The target is 2-amino-4-hydroxy-6-hydroxymethyldihydropteridine pyrophosphokinase from Burkholderiales, an enzyme of folate biosynthesis. The site is a largely nonpolar patch across two helices and their adjoining loops, with charged residues at its edge.

Target sequence: MQTTAWIGLGANLGERAAALRSALTGLGALPGTRVLRVSSLYRSAPVDAGGPDYLNAVAEVSTFLTPQALLEALQTLEQAAGRERPYRNAPRTLDLDILFYGDVSLESAGLTLPHPRLHERAFVLLPLAELAPERVAPEWLAGVAGQAIERWGGADWGNILV

Starting minibinder, 81 residues: MRELMAQVALKMKEAFDEFMERKGLDEELLEIYVKFFKRLMAAESLAEQREALAAMDFPPELRAEFERIIREAEEEARRRQ

Computed backbone of the complex, before any changes:
């Protein structure tokens, strides 16, 4: 049986939109997995003072992969994106996180579901609320209202889907 | 070259998903494909993608289809040279 999962996508180095578009293509190439919808792009300030702004989105997928297999596949995509980096020890250009995997609650050394910090970040909650508002508590949105963030591009940024 | 390798990965995913749809979900085979996917994405050439395929224990029907996909990409790469 296929399961719906929500994947957080983020990039803060290089051509960030291109990195996120490549990630969507990669998600579509995962076995037993199909990208159903993608949120708008959001732009936010970095946590520290020295970095470029982040671009973030959320993708809704259906998948036959188990939570662990999906995590491993996402890590593979992150590693492939990192190999396109010009030097050692460069920060990751792409972050992929499982936010929800159906209604599964799981806590293990390598994977916690739902994602343990999803409620702390506007750059997760705002795009997630576009796709799955029922999974975003109103108090979570209130809690992140002070974070500087803006919608940067509509959902058509990912029109390279299939 | 990267374009052709990406096409290989996509075509193989499509062939694999169609096989699983016809035969029913096989979790063991899905795990094999996840290992294969990791090597496909790490590969830096079509030759490395072929090596990755050779290392996997796929059913004969799938192996034949995957070999066809790689062979077609190799032929296209030669035409572009």
């Amino acid at each position: 049986m296929q399961t719906t999962a929500w994947i957080g996508l983020g990039a803060n180095l290089g051509e960030r939109a291109a990195a996120l578009r490549s990630a969507l293509t990669g998600l579509g190439a995962l076995p037993g997995t199909r990208v159903l919808r993608v949120s708008s792009l959001y732009r936010s300030a970095p946590v520290d003072a020295g970095g470029p702004d982040y671009l973030n989105a959320v993708a809704e997928v259906s998948t036959f992969l188990t939570p662990q297999a999906l995590l491993e596949a996402l890590q593979t995509l992150e590693q492939a994106a990192g190999r396109e980096r010009p030097y050692r020890n460069a920060p990751r250009t792409l972050d992929l996180d499982i936010l929800f995997y159906g209604d599964v609650s799981l806590e293990s050394a390598g994977l916690t579901l739902p994602h343990p910090r999803l409620h702390e970040r506007a750059f997760v909650l705002l795009p997630l609320a576009e796709l799955a508002p029922e999974r975003v508590a109103p108090e979570w949105l209130a809690g992140v209202a002070g974070q500087a963030i803006e919608r940067w591009g509509g959902a058509d940024w990912g029109n390279i889907l299939v | 070259m990267r374009e052709l390798m990406a096409q290989v990965a996509l075509k193989m995913k499509e062939a694999f998903d169609e096989f699983m749809e016809r035969k029913g979900l096989d979790e063991e085979l899905l795990e094999i494909y996840v290992k294969f996917f990791k090597r496909l994405m790490a590969a830096e050439s079509l030759a490395e993608q072929r090596e990755a395929l050779a290392a996997m224990d796929f059913p004969p029907e799938l192996r034949a289809e995957f070999e066809r996909i790689i062979r077609e990409a190799e032929e296209e790469a030669r035409r572009r040279q």

Every structure and binding effect here is a computational prediction, with nothing measured.

At the start, the binder's first helix hydrogen bonds to the target backbone through Lys13 and Asp17, and its second helix lays Leu30, Tyr33, Phe37 and Met41 across the patch. Each round makes replacements in the baseline, the best binder so far.

Round 1 is K13W+D17V+V34I+F37V. Binder Lys13 hydrogen bonds to the target backbone at Gly28 and Thr33, and Asp17 at Gly32. Val34 grazes the surface, while Phe37 rests on target Ala29, Leu30, Thr76 and Leu77. Predicted binding is sharply reduced, and the starting design stays. The variant has no reliable pose, plausibly because it gives up both backbone bonding and aromatic packing.

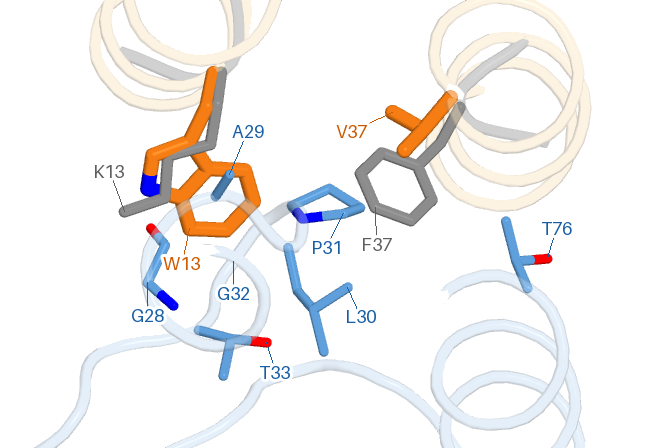
K13W and F37V overlaid on the earlier pose near target Gly28 to Thr33, with old side chains gray, new ones orange and target residues blue. The close-ups each come from a single predicted structure, whose polar contacts are dashed; the description keeps to bonds found in a majority of the models.

Round 2 tries A42R, at a second-helix alanine that only brushes target Arg83. Predicted binding is essentially unchanged, so the alanine remains. The arginine hydrogen bonds to Arg83 through a backbone group, but a bond at the rim may add little when water competes for it.

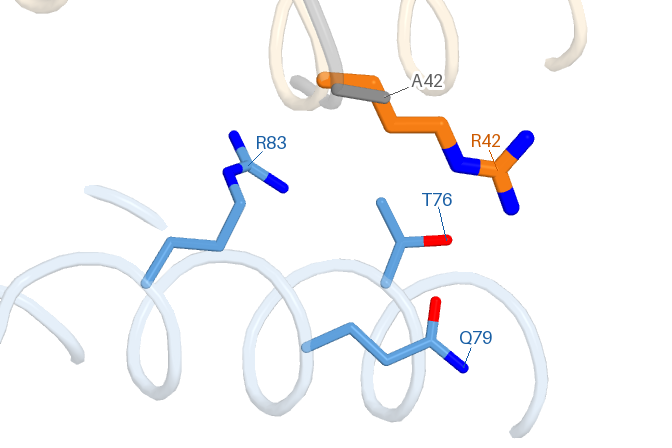
A42R beside target Thr76, Gln79 and Arg83.

In round 3, L30A shortens a second-helix leucine lying against target Pro31, Phe64 and Leu65. The variant is predicted to bind better and becomes the baseline. Ala30 makes little contact, but binder Phe16 and Met20 now reach target Phe64, and Lys13 bonds to the backbone of target Leu30. The smaller side chain may let the first helix settle closer.

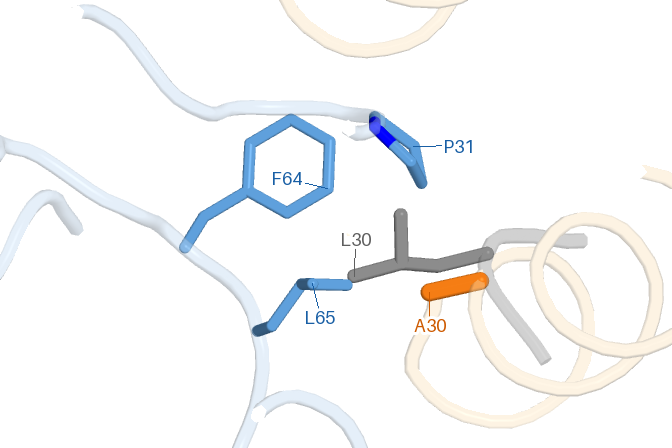
L30A with target Pro31, Phe64 and Leu65.

Round 4 combines F16I+E21K+L25K+E27R. Binder Phe16 touches target Pro31 and Phe64, Leu25 meets Phe64 from a loop, Glu27 meets Thr66, and Glu21 has no steady partner. The set is predicted to be tolerated, without gain, and is not kept. Ile16 loses most of the ring's contact, while Lys25 and Arg27 both lie against target Phe64, perhaps compensating with their long aliphatic stems.

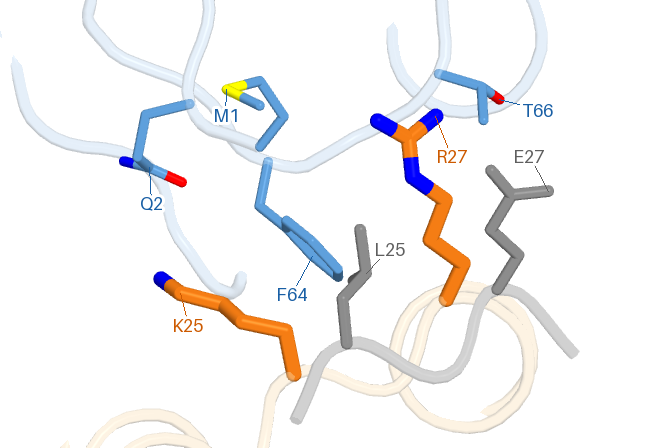
E27R and L25K near target Phe64 and Thr66.

Round 5, K13R+D17S+F37V+M41Q, alters the binder's two backbone-bonding residues, the central Phe37, and Met41, which rests on target Thr76. By the model, this variant is far less likely to bind, and it is dropped. No dependable pose emerges. Less nonpolar bulk and altered hydrogen-bond reach could both contribute.

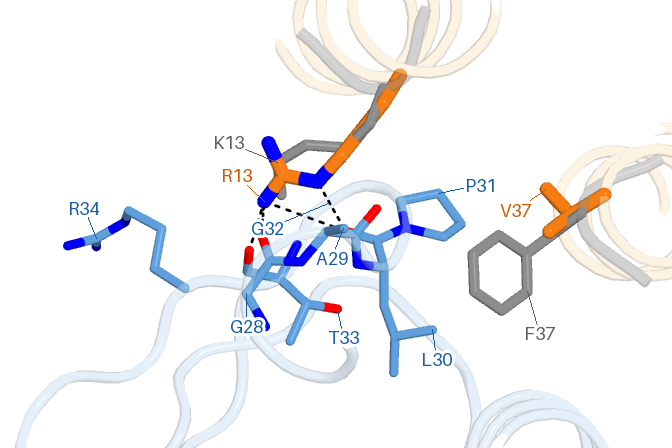
K13R and F37V along target Gly28 to Arg34.

Round 6 makes K38E+M41Q at two second-helix residues that both contact target Thr76. The pair is predicted to be severely damaging and is set aside. Glu38 still touches Thr76 and Gln41 forms a backbone hydrogen bond with target Arg83, but binder Lys13 loses its bond to target Leu30. An acid near target Glu72 may be repelled, or glutamine may be too polar for methionine's place.

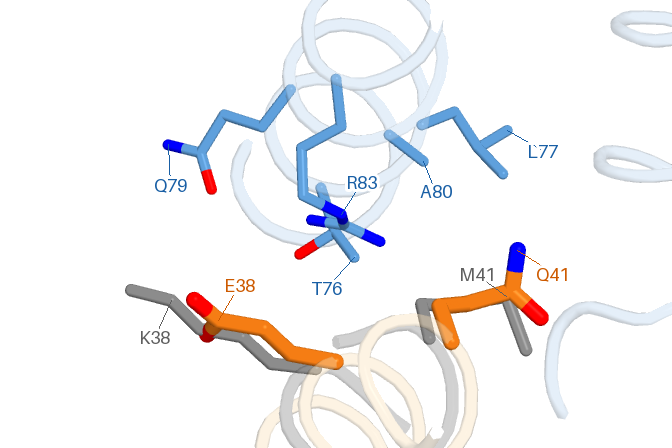
M41Q and K38E facing target Thr76, Leu77 and Arg83.

Round 7 brings E27D+F37R. Binder Glu27 touches target Thr66, and Phe37 spans the nonpolar surface between the target helices. The variant underperforms badly in silico, leaving the baseline as it is. It cannot be placed with confidence, and the cost of burying arginine's charge among leucines is the likeliest cause.

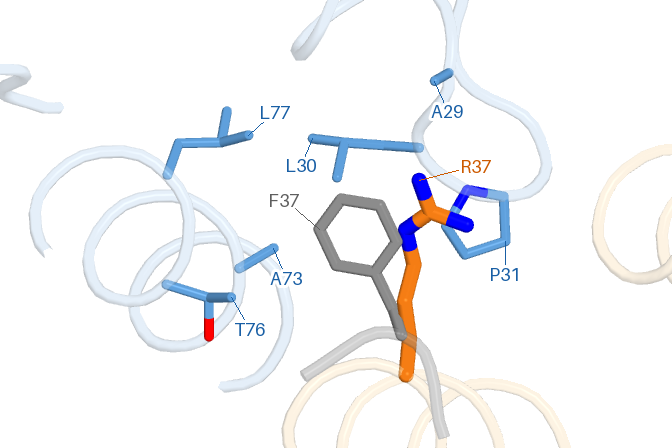
F37R among target Ala29, Leu30, Thr76 and Leu77.

Round 8 is D17L+F19Y+E21A+L25P. Binder Asp17 bonds to target Gly32 and Leu25 touches target Phe64, while Phe19 and Glu21 make no lasting contact. Predicted binding falls steeply, and nothing carries forward. The pose is uncertain, but leucine cannot make aspartate's side-chain hydrogen bond, and proline may distort the loop.

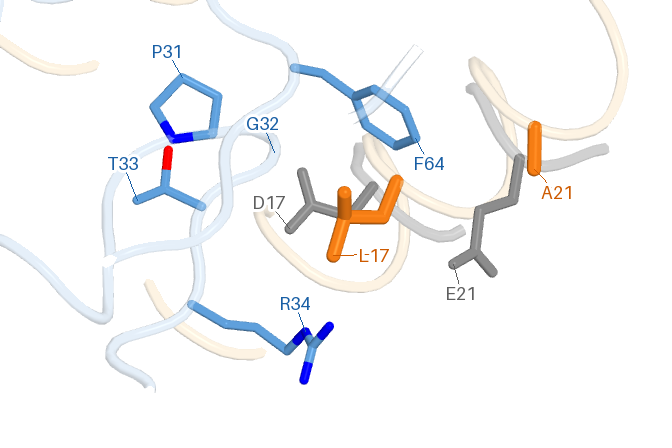
D17L and E21A near target Pro31, Gly32 and Arg34.

Round 9 tests L25F+F37W+K38L+A42R. In order, the old residues meet target Phe64, the central patch, Thr76 and, faintly, Arg83. The design is predicted to bind far worse and is discarded. No convincing complex forms. Tryptophan may be too large for the phenylalanine's space, though its effect is not isolated.

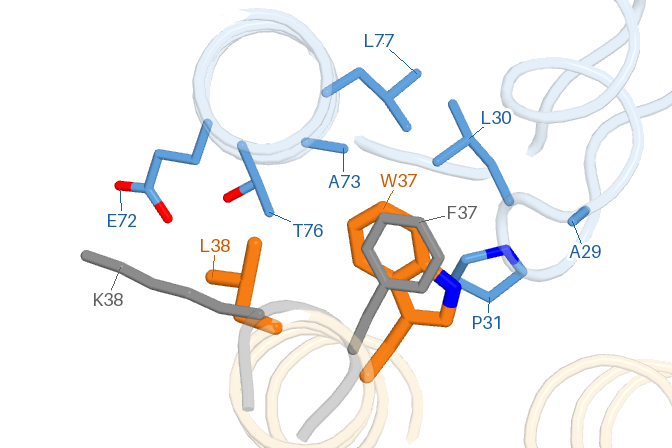
F37W and K38L with target Leu30, Ala73, Thr76 and Leu77.

In round 10, D17H+L25Y again replaces the binder's partners for target Gly32 and Phe64. The model finds binding much less likely, so the baseline stands. With no trustworthy pose, the reason is tentative: histidine may miss the backbone bond, or tyrosine may crowd the loop.

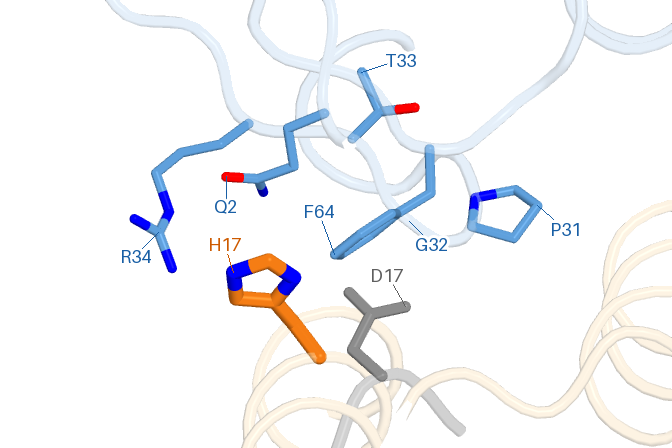
D17H beside target Gly32, Thr33 and Arg34.

Round 11 pairs F16T+E76A. Binder Phe16 lies on target Pro31 and Phe64, whereas Glu76, in the binder's fourth helix, has no stable target contact. Predicted binding is greatly reduced, and neither is kept. Neither new residue engages the target, and binder Lys13 loses its bond to target Leu30. Since isoleucine is tolerated at position 16 in round 4 with little contact, threonine's polarity may matter more than the missing ring.

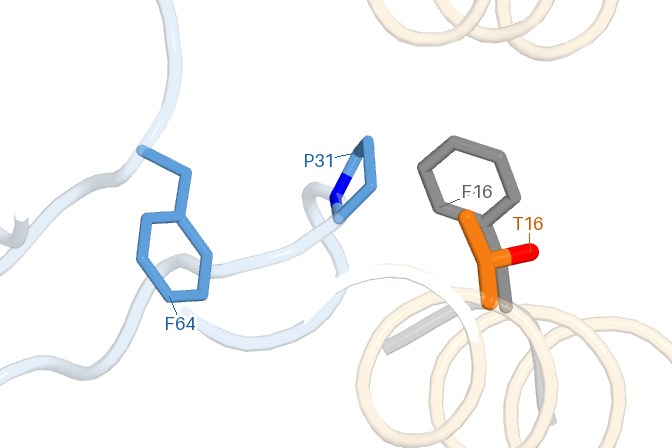
F16T with target Pro31 and Phe64.

Round 12 introduces A6M+M20E+V34Y+K38L. Binder Ala6 has no steady partner, Met20 touches target Phe64, Val34 skims the surface around target Pro31 and Ala69, and Lys38 meets target Thr76. The combination is predicted to be advantageous and becomes the baseline. Met6 reaches target Thr25 and Gly26, while Tyr34 covers target Pro31, Leu65 and Ala69 and bonds to the Ala69 backbone. Leu38 touches lightly, and as the pose shifts, binder Glu20 and Phe16 disengage. The larger side chains at 6 and 34 probably fill unused space, but no single replacement can take the credit.

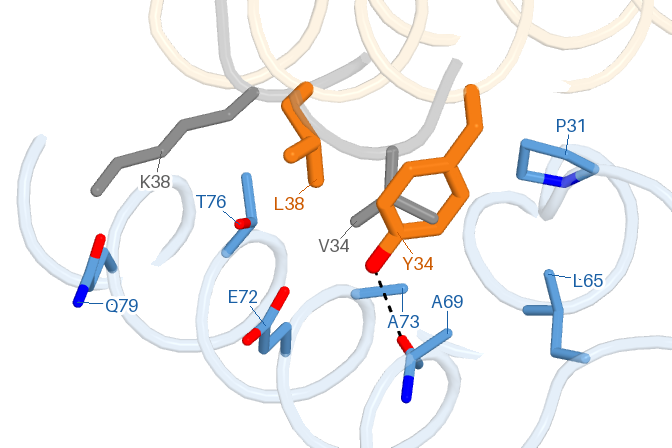
V34Y and K38L against target Pro31, Leu65, Ala69 and Thr76.

Round 13 makes Y33H+A42R, where binder Tyr33 rests on target Pro31 and Ala42 grazes target Thr76 and Arg83. This design outperforms the baseline in silico and takes its place. His33 keeps the proline contact, Arg42 adds a salt bridge to target Glu72 alongside a backbone hydrogen bond with Arg83, and binder Phe37 gains target Leu77. The salt bridge, absent when A42R is neutral in round 2, may depend on the shifted pose, although His33 could also contribute.

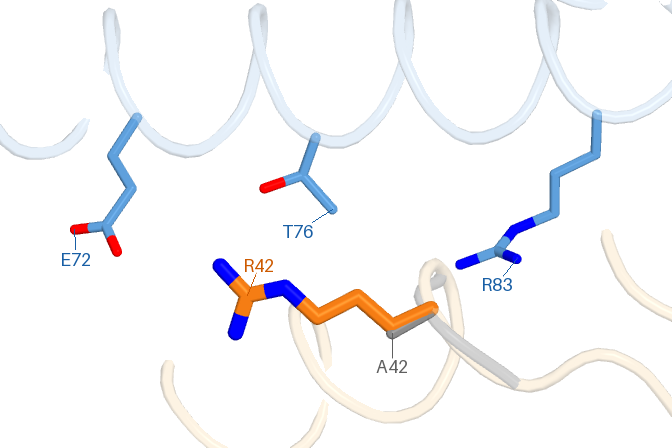
A42R with target Glu72, Thr76 and Arg83.

Round 14 tries Y34E+M41Y. Binder Tyr34 packs and hydrogen bonds around target Ala69, and Met41 lies on target Thr76 and Leu77. The variant is predicted to bind much worse and is rejected. It lacks a credible pose. Glutamate would put charge on a nonpolar surface near target Glu72, and a rigid tyrosine may not fit where methionine bends.

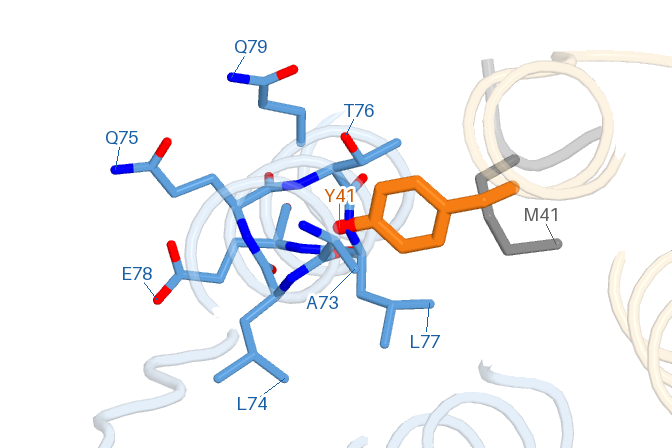
M41Y overlaid on the earlier pose, along target Ala73 to Gln79.

Round 15 is A30L+Y34L+R42A+M56E. Binder Ala30 and Met56 have no steady contacts, Tyr34 bonds to target Ala69, and Arg42 pairs with target Glu72. Predicted binding is reduced, and the baseline holds. The new Leu30 and Leu34 both touch target Pro31, but the tyrosine's hydrogen bond and Leu65 contact disappear, as does the salt bridge. Those losses probably outweigh the added packing.

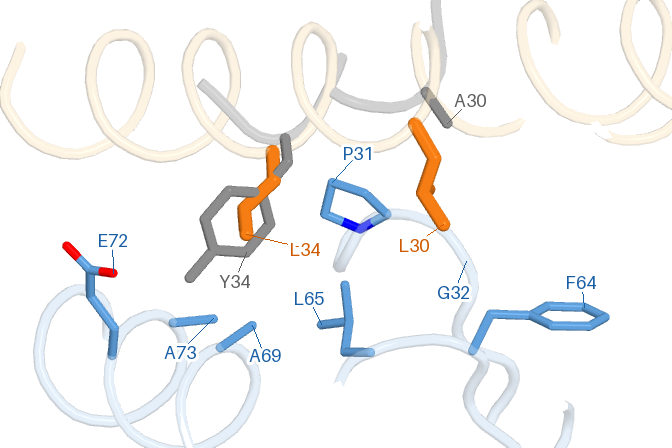
Y34L and A30L near target Pro31, Leu65 and Ala69.

Round 16 applies L10V+M56E. Binder Leu10 contacts target Thr25, Gly28, Ala29 and Leu161, while Met56 sits in a loop off the interface. Predicted binding stays about the same, and the pair is not adopted. Val10 only brushes the target, and binder Phe37 and Arg42 also shed contacts. The contacts do not explain why this costs so little.

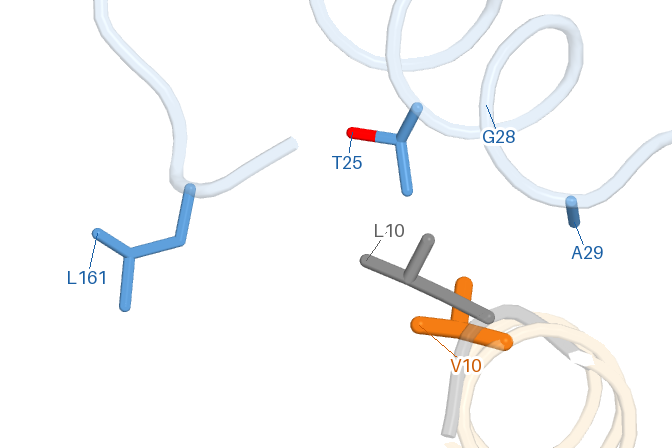
L10V beside target Thr25, Gly28, Ala29 and Leu161.

The best design is that of round 13. It carries A6M+M20E+L30A+Y33H+V34Y+K38L+A42R and is predicted to bind far better than the start.

Final sequence: MRELMMQVALKMKEAFDEFEERKGLDEELAEIHYKFFLRLMRAESLAEQREALAAMDFPPELRAEFERIIREAEEEARRRQ

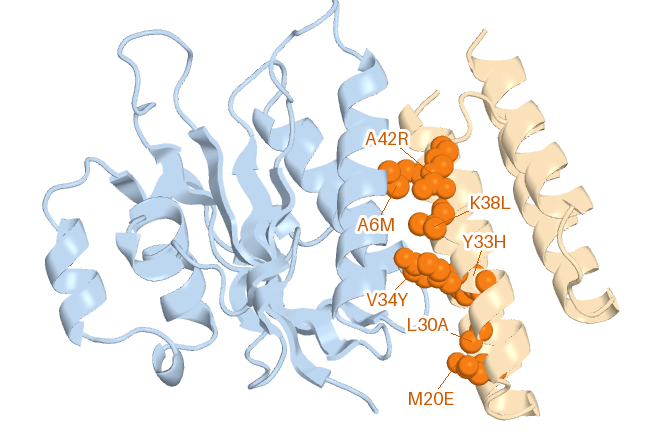
The whole final complex, with the target pale blue, the binder pale orange and side chains that differ from the start as orange spheres.

The predictions favor a binder whose second helix covers the nonpolar patch: phenylalanine at 37, a flexible nonpolar side chain at 41, leucine at 38, and a tyrosine at 34 that both packs and bonds to backbone. On the first helix, they favor Met6 reaching toward target Thr25 and Lys13 bonding to target Thr33. At the edges, they favor an arginine at 42 within reach of target Glu72 and a small residue at binder position 30, the only gain traced to a single replacement. Binder position 10 tolerates a smaller nonpolar side chain.

The predictions disfavor charge or a change of size at binder position 37, acids at 34 or 38, glutamine or tyrosine at 41, and threonine at 16. Every variant lacking Asp17 also fares poorly, although it is not among the final contacts. All these warnings come from combined replacements, so the share of each is uncertain.